Engineer: The target is ribonuclease H from Gammaproteobacteria: METTVTSNAKEVINAYTDGSCITQKCLGGWAFILTRADKELERSGHERKTTSNRMELTAAIKALEVIYKKYPNNPITVHTDSQYVKNGITTWIRCWKRNGWRRSDRKPVLNADLWQKLDELNESMNVSWEWVKAHNGHPLNERVHMLAYSAIPQK

The starting nanobody is: DVQLVESGGGLVQPGGSLRLSCAASGFTLSEYTAGWFRQAPGKEREFIGAIGAYTDPTFYAVSEWGRFTISRDNSKNTLYLQMNSLRPEDTAVYYCAAFRVDPGRPGNVIGYWGQGTLVTVSS

This is the structural model for those sequences.
Amino acid sequence: METTVTSNAKEVINAYTDGSCITQKCLGGWAFILTRADKELERSGHERKTTSNRMELTAAIKALEVIYKKYPNNPITVHTDSQYVKNGITTWIRCWKRNGWRRSDRKPVLNADLWQKLDELNESMNVSWEWVKAHNGHPLNERVHMLAYSAIPQK
Amino acid sequence: DVQLVESGGGLVQPGGSLRLSCAASGFTLSEYTAGWFRQAPGKEREFIGAIGAYTDPTFYAVSEWGRFTISRDNSKNTLYLQMNSLRPEDTAVYYCAAFRVDPGRPGNVIGYWGQGTLVTVSS
């Protein structure tokens, strides 16, 4: 009986994101898994000469870019265990925008290029952020860690 | 002298079973998240599943649900992949990998890959 299966509200798109670097090689990987109802989409990639914080930002950006193209009007929840991303998007970004993306010493905010892109995507859609603990037992959080790691170049 | 070495691959008929082994040397496997990937000719490497460090649980890619089981024997420092109901589409080189968070640099990882073992499913 399918009397009220559909609601007037759009389904939430969940994005599970992760970024990692191999210690001392500056080689990084990023990944995301998007879920909507019974469907999944996963992507990963890598960068050389990068940092784990840049990979965490890149994972979130890449996930939101795909959502922008496919489901721009759906509510979105981004799941991250990155304290750097959490603190930036919830707190630091307001000061950075007010200060023209400059630090008190007038140098650019670290990773301002990625923060500006993330801010644009975050503001253009209905995004909520969920901070998750590492090893919280959720299979998708664990899977996205493995995807990000597996994307890192061997050399 | 850190190594991961896969073994147990070979030719098997459709519907058959195989158990792959991944022996670790030079490090304690149970301190790492360790898992299996595969790569068929001309395709991207595909995640199968992994078992978490210490007592953390096992997790799998959705596409492999039900046919493959991952386990670890800490006394032998060895990871296993039990594959049942094999199909020609399972033909690939199977790799094991292990990674952990670098305790000195949060957000960074230490990780290793095996050389791979070939599984061919053909009648």

Analyst: All structures and outcomes here are computed predictions rather than measurements, and real binding may differ.

Engineer: Numbering each chain sequentially, what does the binder substitution Phe99Val do in CDR3?

Analyst: Phe99 rests against target His145, Met146 and Tyr149. With valine, the modelled interface improves, making this the baseline. Val99 keeps Met146 and Tyr149, while binder Asn108 replaces Asp102 in hydrogen bonding to target Thr23. A smaller side chain may let the loop settle better.

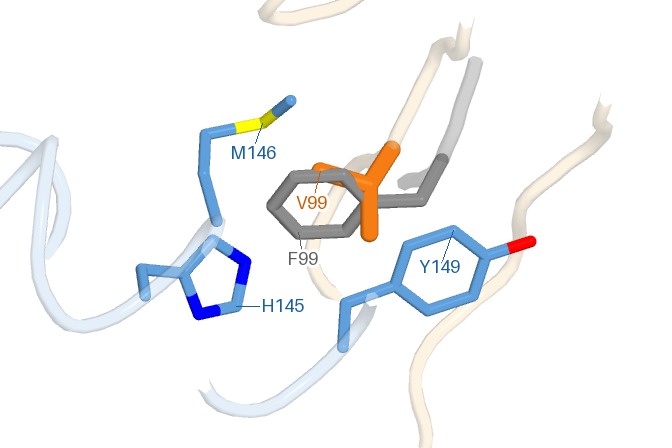
Phe99Val, with the old side chain gray, the new one orange, and target His145, Met146 and Tyr149 blue. Here and below, any dashes link polar atoms that lie close in one sampled model; the description keeps to bonds found in a majority of the models.

Engineer: What about Asn108Leu/Val109Thr, further along CDR3?

Analyst: Asn108 hydrogen bonds to target Thr23; Val109 touches Ser20 and Tyr149 and pairs with the Cys21 backbone. The modelled interface deteriorates sharply, leaving no reliable placement for the binder. Removing hydrogen bonding groups at 108 or adding polarity at 109 could be responsible.

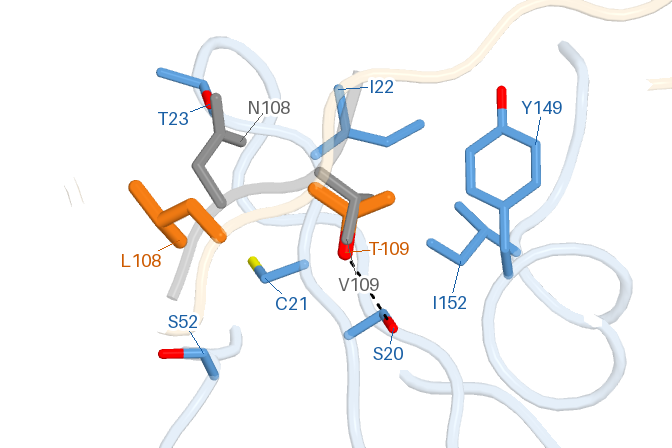
Asn108Leu/Val109Thr near target Ser20, Cys21, Thr23 and Tyr149.

Engineer: And Tyr54Gly/Asn108Ser?

Analyst: Tyr54 in CDR2 has no consistent partner, while Asn108 holds target Thr23. Predicted binding is about the same, so the baseline stays. Ser108 keeps the Thr23 hydrogen bonds and adds one to the Cys21 backbone, suggesting that another small polar residue can serve here.

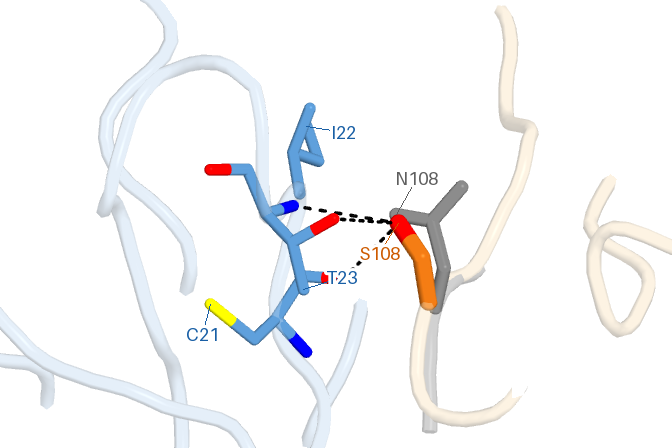
Asn108Ser beside target Cys21, Ile22 and Thr23.

Engineer: How does Val101Asn fare?

Analyst: This CDR3 valine lies against target His135. The substitution is predicted to improve binding and joins the baseline. Asn101 only grazes target Ala134 and His145, while binder Arg105 gains contact with Gln24, and Val109 with Cys21. An amide may suit this spot, though its light contacts hardly explain the gain.

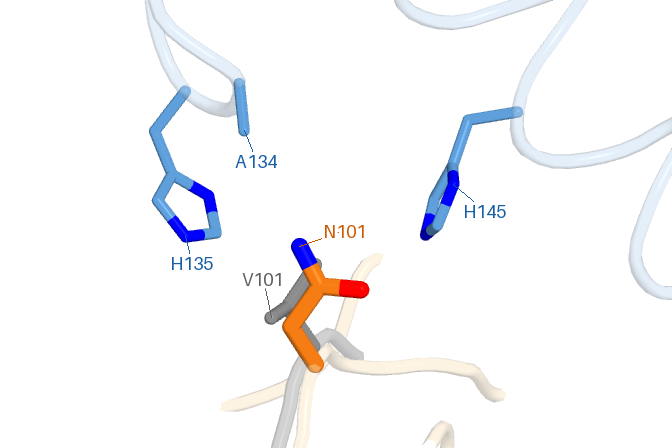
Val101Asn with target Ala134, His135 and His145.

Engineer: Back at 99, what happens with Val99Trp?

Analyst: Val99 sits against target Met146 and Tyr149. Tryptophan is predicted to impair binding severely, and no dependable pose emerges. Since valine also outperforms phenylalanine, space beside this helix is probably limited.

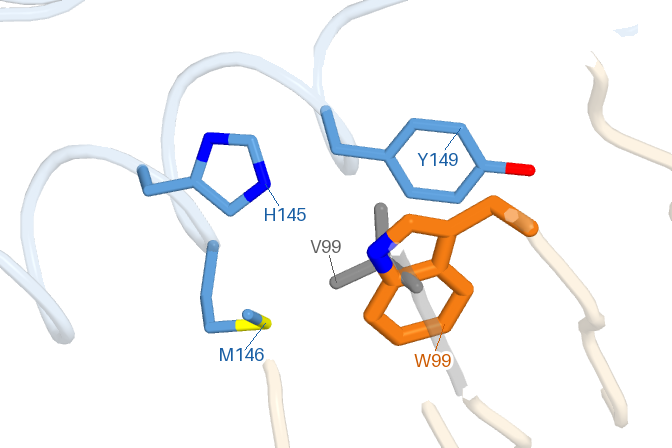
Val99Trp beside target His145, Met146 and Tyr149.

Engineer: What does Pro57Arg do in CDR2?

Analyst: Pro57 brushes target Gly137. The modelled interface holds steady, and proline stays. Arginine only skims Gly137 and Pro139, apparently finding no partner for its charge.

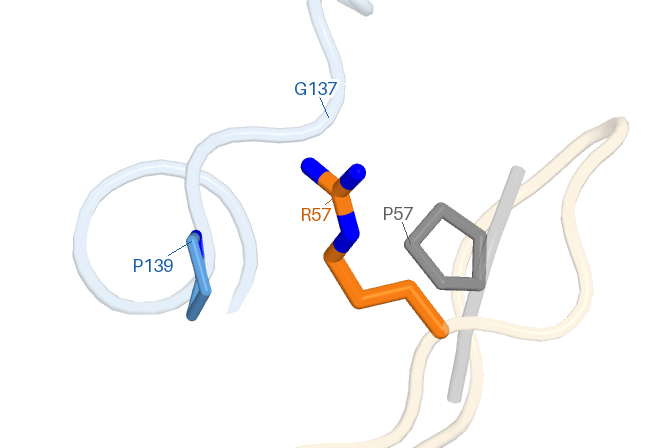
Pro57Arg near target Gly137 and Pro139.

Engineer: And Phe59Asn/Ala98Phe together?

Analyst: Phe59 in CDR2 covers target Pro139, Glu142, Arg143 and Met146; Ala98 in CDR3 just reaches Tyr149. Predicted binding hardly moves, and neither substitution is kept. Asn59 has no lasting contact, Phe98 lightly meets Met146 and Tyr149, and binder Val99 gains His145. Either Phe59 is dispensable or the changes offset each other.

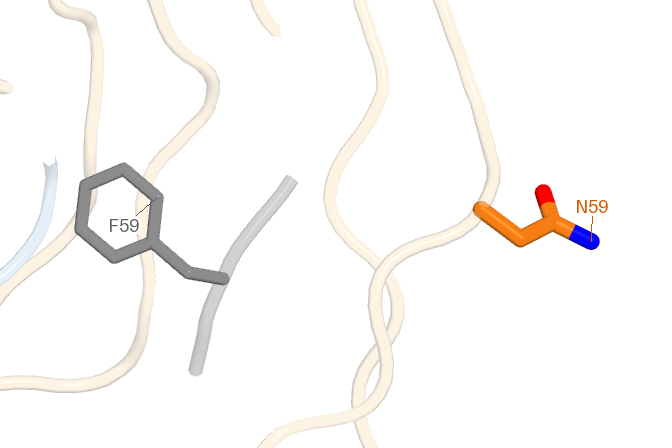
Phe59Asn, with the old binder laid onto the new pose and no target residue close enough to draw.

Engineer: What comes of Gly52Ser?

Analyst: Gly52 in CDR2 makes no stable contact. The modelled interface is neither better nor worse, so glycine remains. Serine hydrogen bonds to target Glu142, but binder Phe59 loses Arg143 and Met146, which may cancel the benefit.

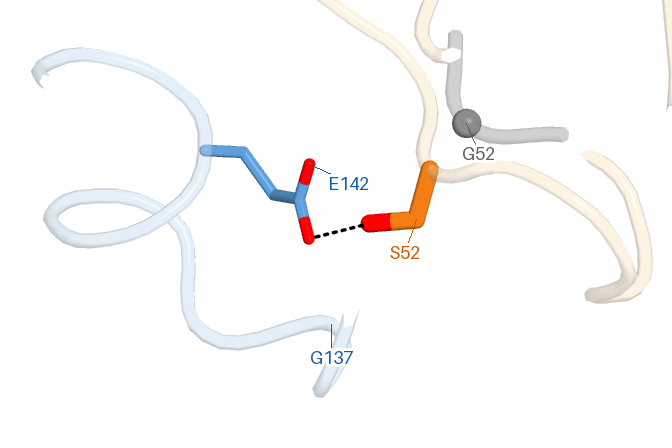
Gly52Ser with target Gly137 and Glu142.

Engineer: How about Thr33Leu/Ala98Val?

Analyst: Thr33 in CDR1 contacts target Met146, and Ala98 grazes Tyr149. The modelled interface improves, and both enter the baseline. Leu33 spans target Glu142, His145 and Met146, while Val98 still only brushes Tyr149. Binder Phe59 loses Met146, and Val109 loses its packing against Cys21. Leucine's broader nonpolar coverage of the helix is a plausible reason, but neither substitution appears alone.

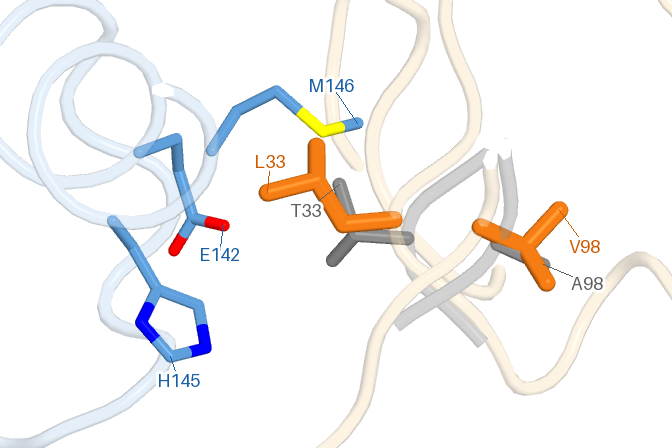
Thr33Leu/Ala98Val with target Glu142, His145 and Met146.

Engineer: What is the effect of Val109Met?

Analyst: Val109 touches target Ser20 and Tyr149 and shares a backbone hydrogen bond with Cys21. This variant is predicted to impair binding greatly. Methionine keeps Ser20 and the backbone bond but loses Tyr149; binder Leu33 also loses His145, and Arg105 loses Gln24. Compact, branched valine probably fits between the target's strand and helix better than a long chain.

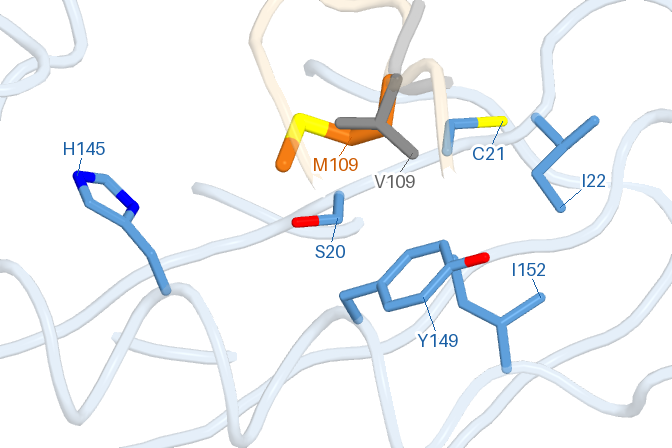
Val109Met among target Ser20, Cys21, Ile22 and Tyr149.

Engineer: And Gly111Trp, nearby in CDR3?

Analyst: The Gly111 backbone hydrogen bonds to target Tyr149. With tryptophan, the modelled interface deteriorates badly, and the binder's position becomes uncertain. Such a close backbone approach likely leaves no room for a large ring, or the loop may need glycine's flexibility.

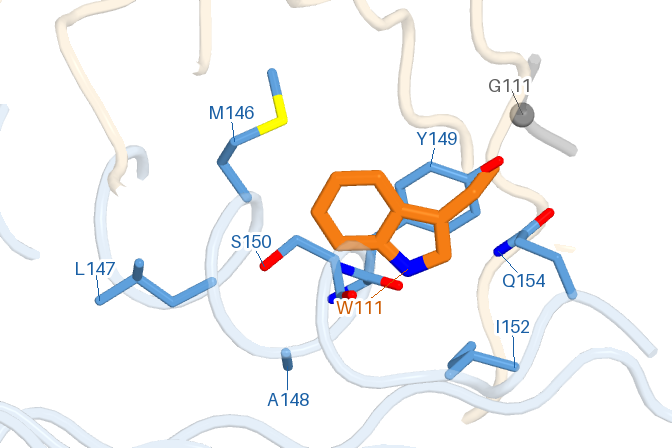
Gly111Trp laid onto the earlier design's pose, near target Met146, Tyr149 and Ser150.

Engineer: What does Arg105Lys change?

Analyst: Arg105 in CDR3 leans on target Gln24. Expected binding stays level, and the baseline keeps arginine. Lysine retains the positive charge but only skims Thr23 and Gln24, so close packing here seems to matter little.

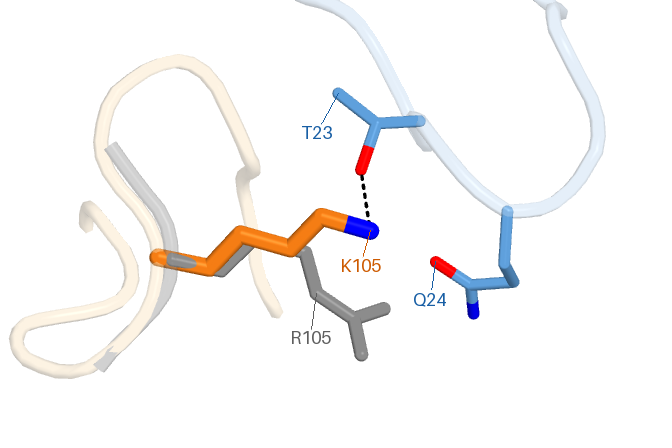
Arg105Lys beside target Thr23 and Gln24.

Engineer: How does Tyr112Phe compare?

Analyst: Tyr112, ending CDR3, hydrogen bonds through its backbone to target Tyr149. The modelled interface is essentially unchanged, and tyrosine stays. Phenylalanine makes the same bond, which suggests the hydroxyl is unnecessary.

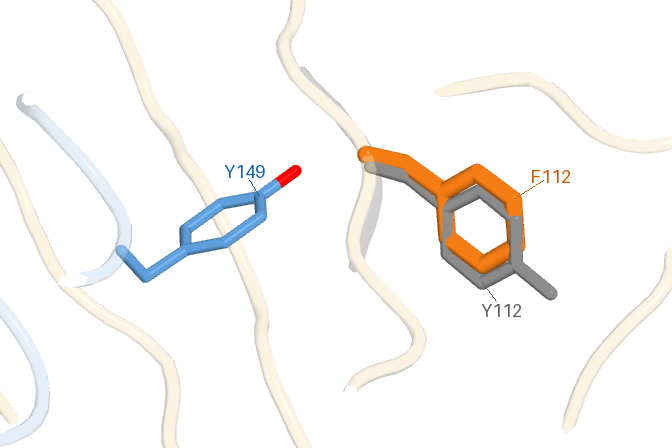
Tyr112Phe with target Tyr149.

Engineer: And Arg100Gln?

Analyst: Arg100 in CDR3 makes only glancing contact with target His135. Predicted binding is similar, leaving the baseline as it is. Glutamine touches His135 just as lightly, so the charge probably contributes little.

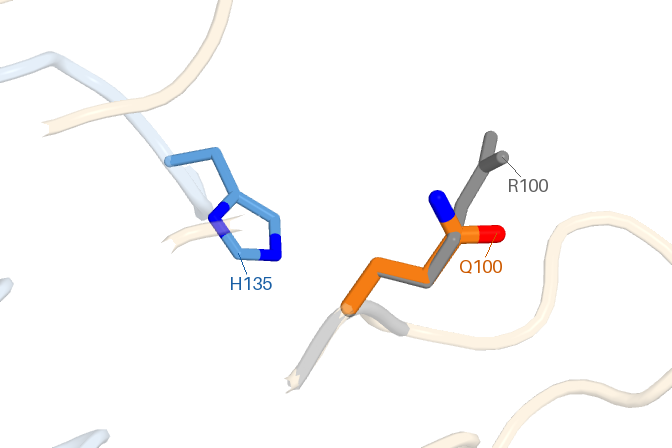
Arg100Gln near target His135.

Engineer: What about Asp56Tyr in CDR2?

Analyst: Asp56 puts its negative charge near that of target Glu142. The modelled interface comes out about even, so aspartate remains. Tyrosine removes that pairing, hydrogen bonds to the target's His135 backbone and lies along His135, Asn136 and Gly137. These contacts look helpful and do not explain the flat result.

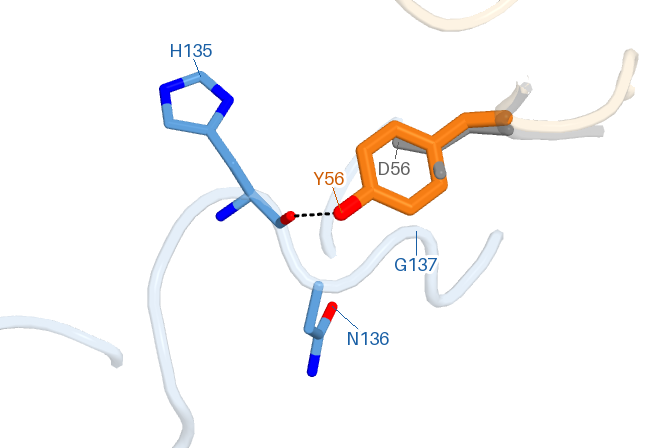
Asp56Tyr beside target His135, Asn136 and Gly137.

Engineer: What happens with Gly107Ala/Tyr112Glu?

Analyst: In CDR3, Gly107 brushes target Cys21, Thr23 and Ser52, while the Tyr112 backbone bonds to Tyr149. The pair is predicted to impair binding heavily, with no trustworthy pose. An added methyl might crowd the loop, or a charge might substitute poorly for the aromatic ring; the effects cannot be separated.

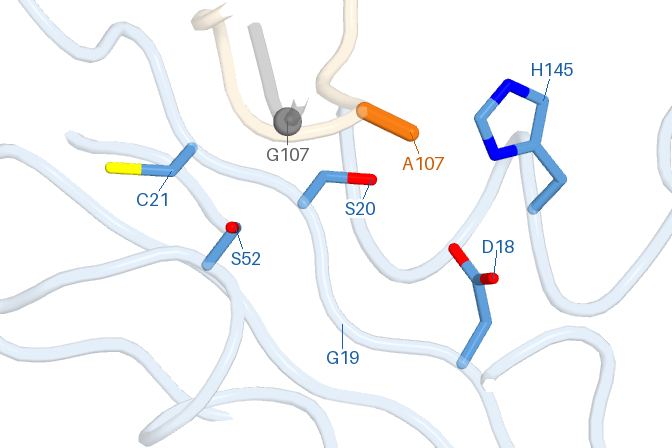
Gly107Ala laid onto the earlier design's pose, near target Ser20, Cys21 and Ser52.

Engineer: And Leu33Phe?

Analyst: Leu33 covers target Glu142, His145 and Met146. The modelled interface deteriorates, so leucine stays. Phenylalanine keeps those partners and adds His135, and the binder's Gly52 backbone bonds to Glu142, but binder Phe59 loses Pro139 and Glu142. The larger ring may disturb neighbouring packing.

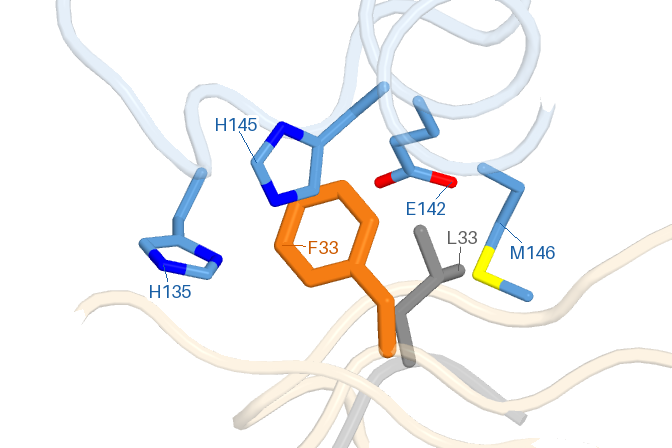
Leu33Phe with target His135, Glu142, His145 and Met146.

Engineer: Which variant is best overall?

Analyst: The one carrying Thr33Leu/Ala98Val/Phe99Val/Val101Asn, a combination predicted to improve binding greatly over the start. Its sequence is: DVQLVESGGGLVQPGGSLRLSCAASGFTLSEYLAGWFRQAPGKEREFIGAIGAYTDPTFYAVSEWGRFTISRDNSKNTLYLQMNSLRPEDTAVYYCAVVRNDPGRPGNVIGYWGQGTLVTVSS

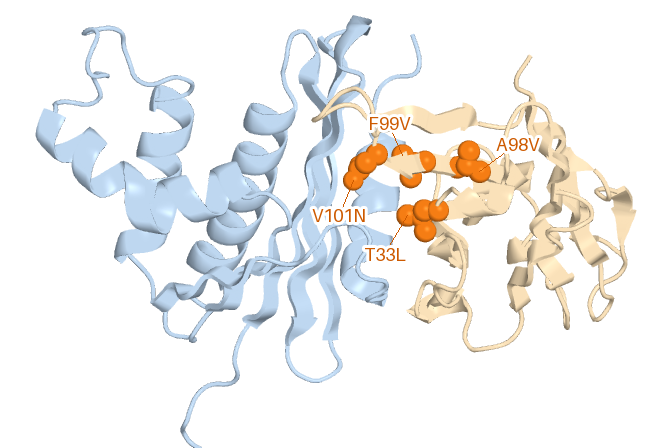
The final complex, with the target pale blue, the binder pale orange and side chains that differ from the start as orange spheres.

Engineer: What does this target want from a binder?

Analyst: The predictions favor nonpolar coverage of the target helix from Glu142 to Ser150, especially Met146 and Tyr149. Binder Leu33, Phe59 and Val99 provide it, alongside framework Phe37, Phe47 and Trp113. Moderate size suits this surface: leucine at 33 and valine at 99 do better than the aromatic alternatives.

They also favor a CDR3 fitted against target Ser20 to Thr23. That means valine at binder 109, bridging to Tyr149 while its backbone pairs with Cys21, and a small hydrogen bonding residue at 108. Asparagine is preferred to valine at 101, and in the final model it hydrogen bonds to target His135. Glycine at 111 and an aromatic residue at 112 preserve the backbone bonds to target Tyr149.

The predictions disfavor bulky rings at binder 33, 99 and 111, methionine at 109, and the pairs Asn108Leu/Val109Thr and Gly107Ala/Tyr112Glu. Extra CDR2 contacts, even hydrogen bonds, bring no clear gain in predicted binding.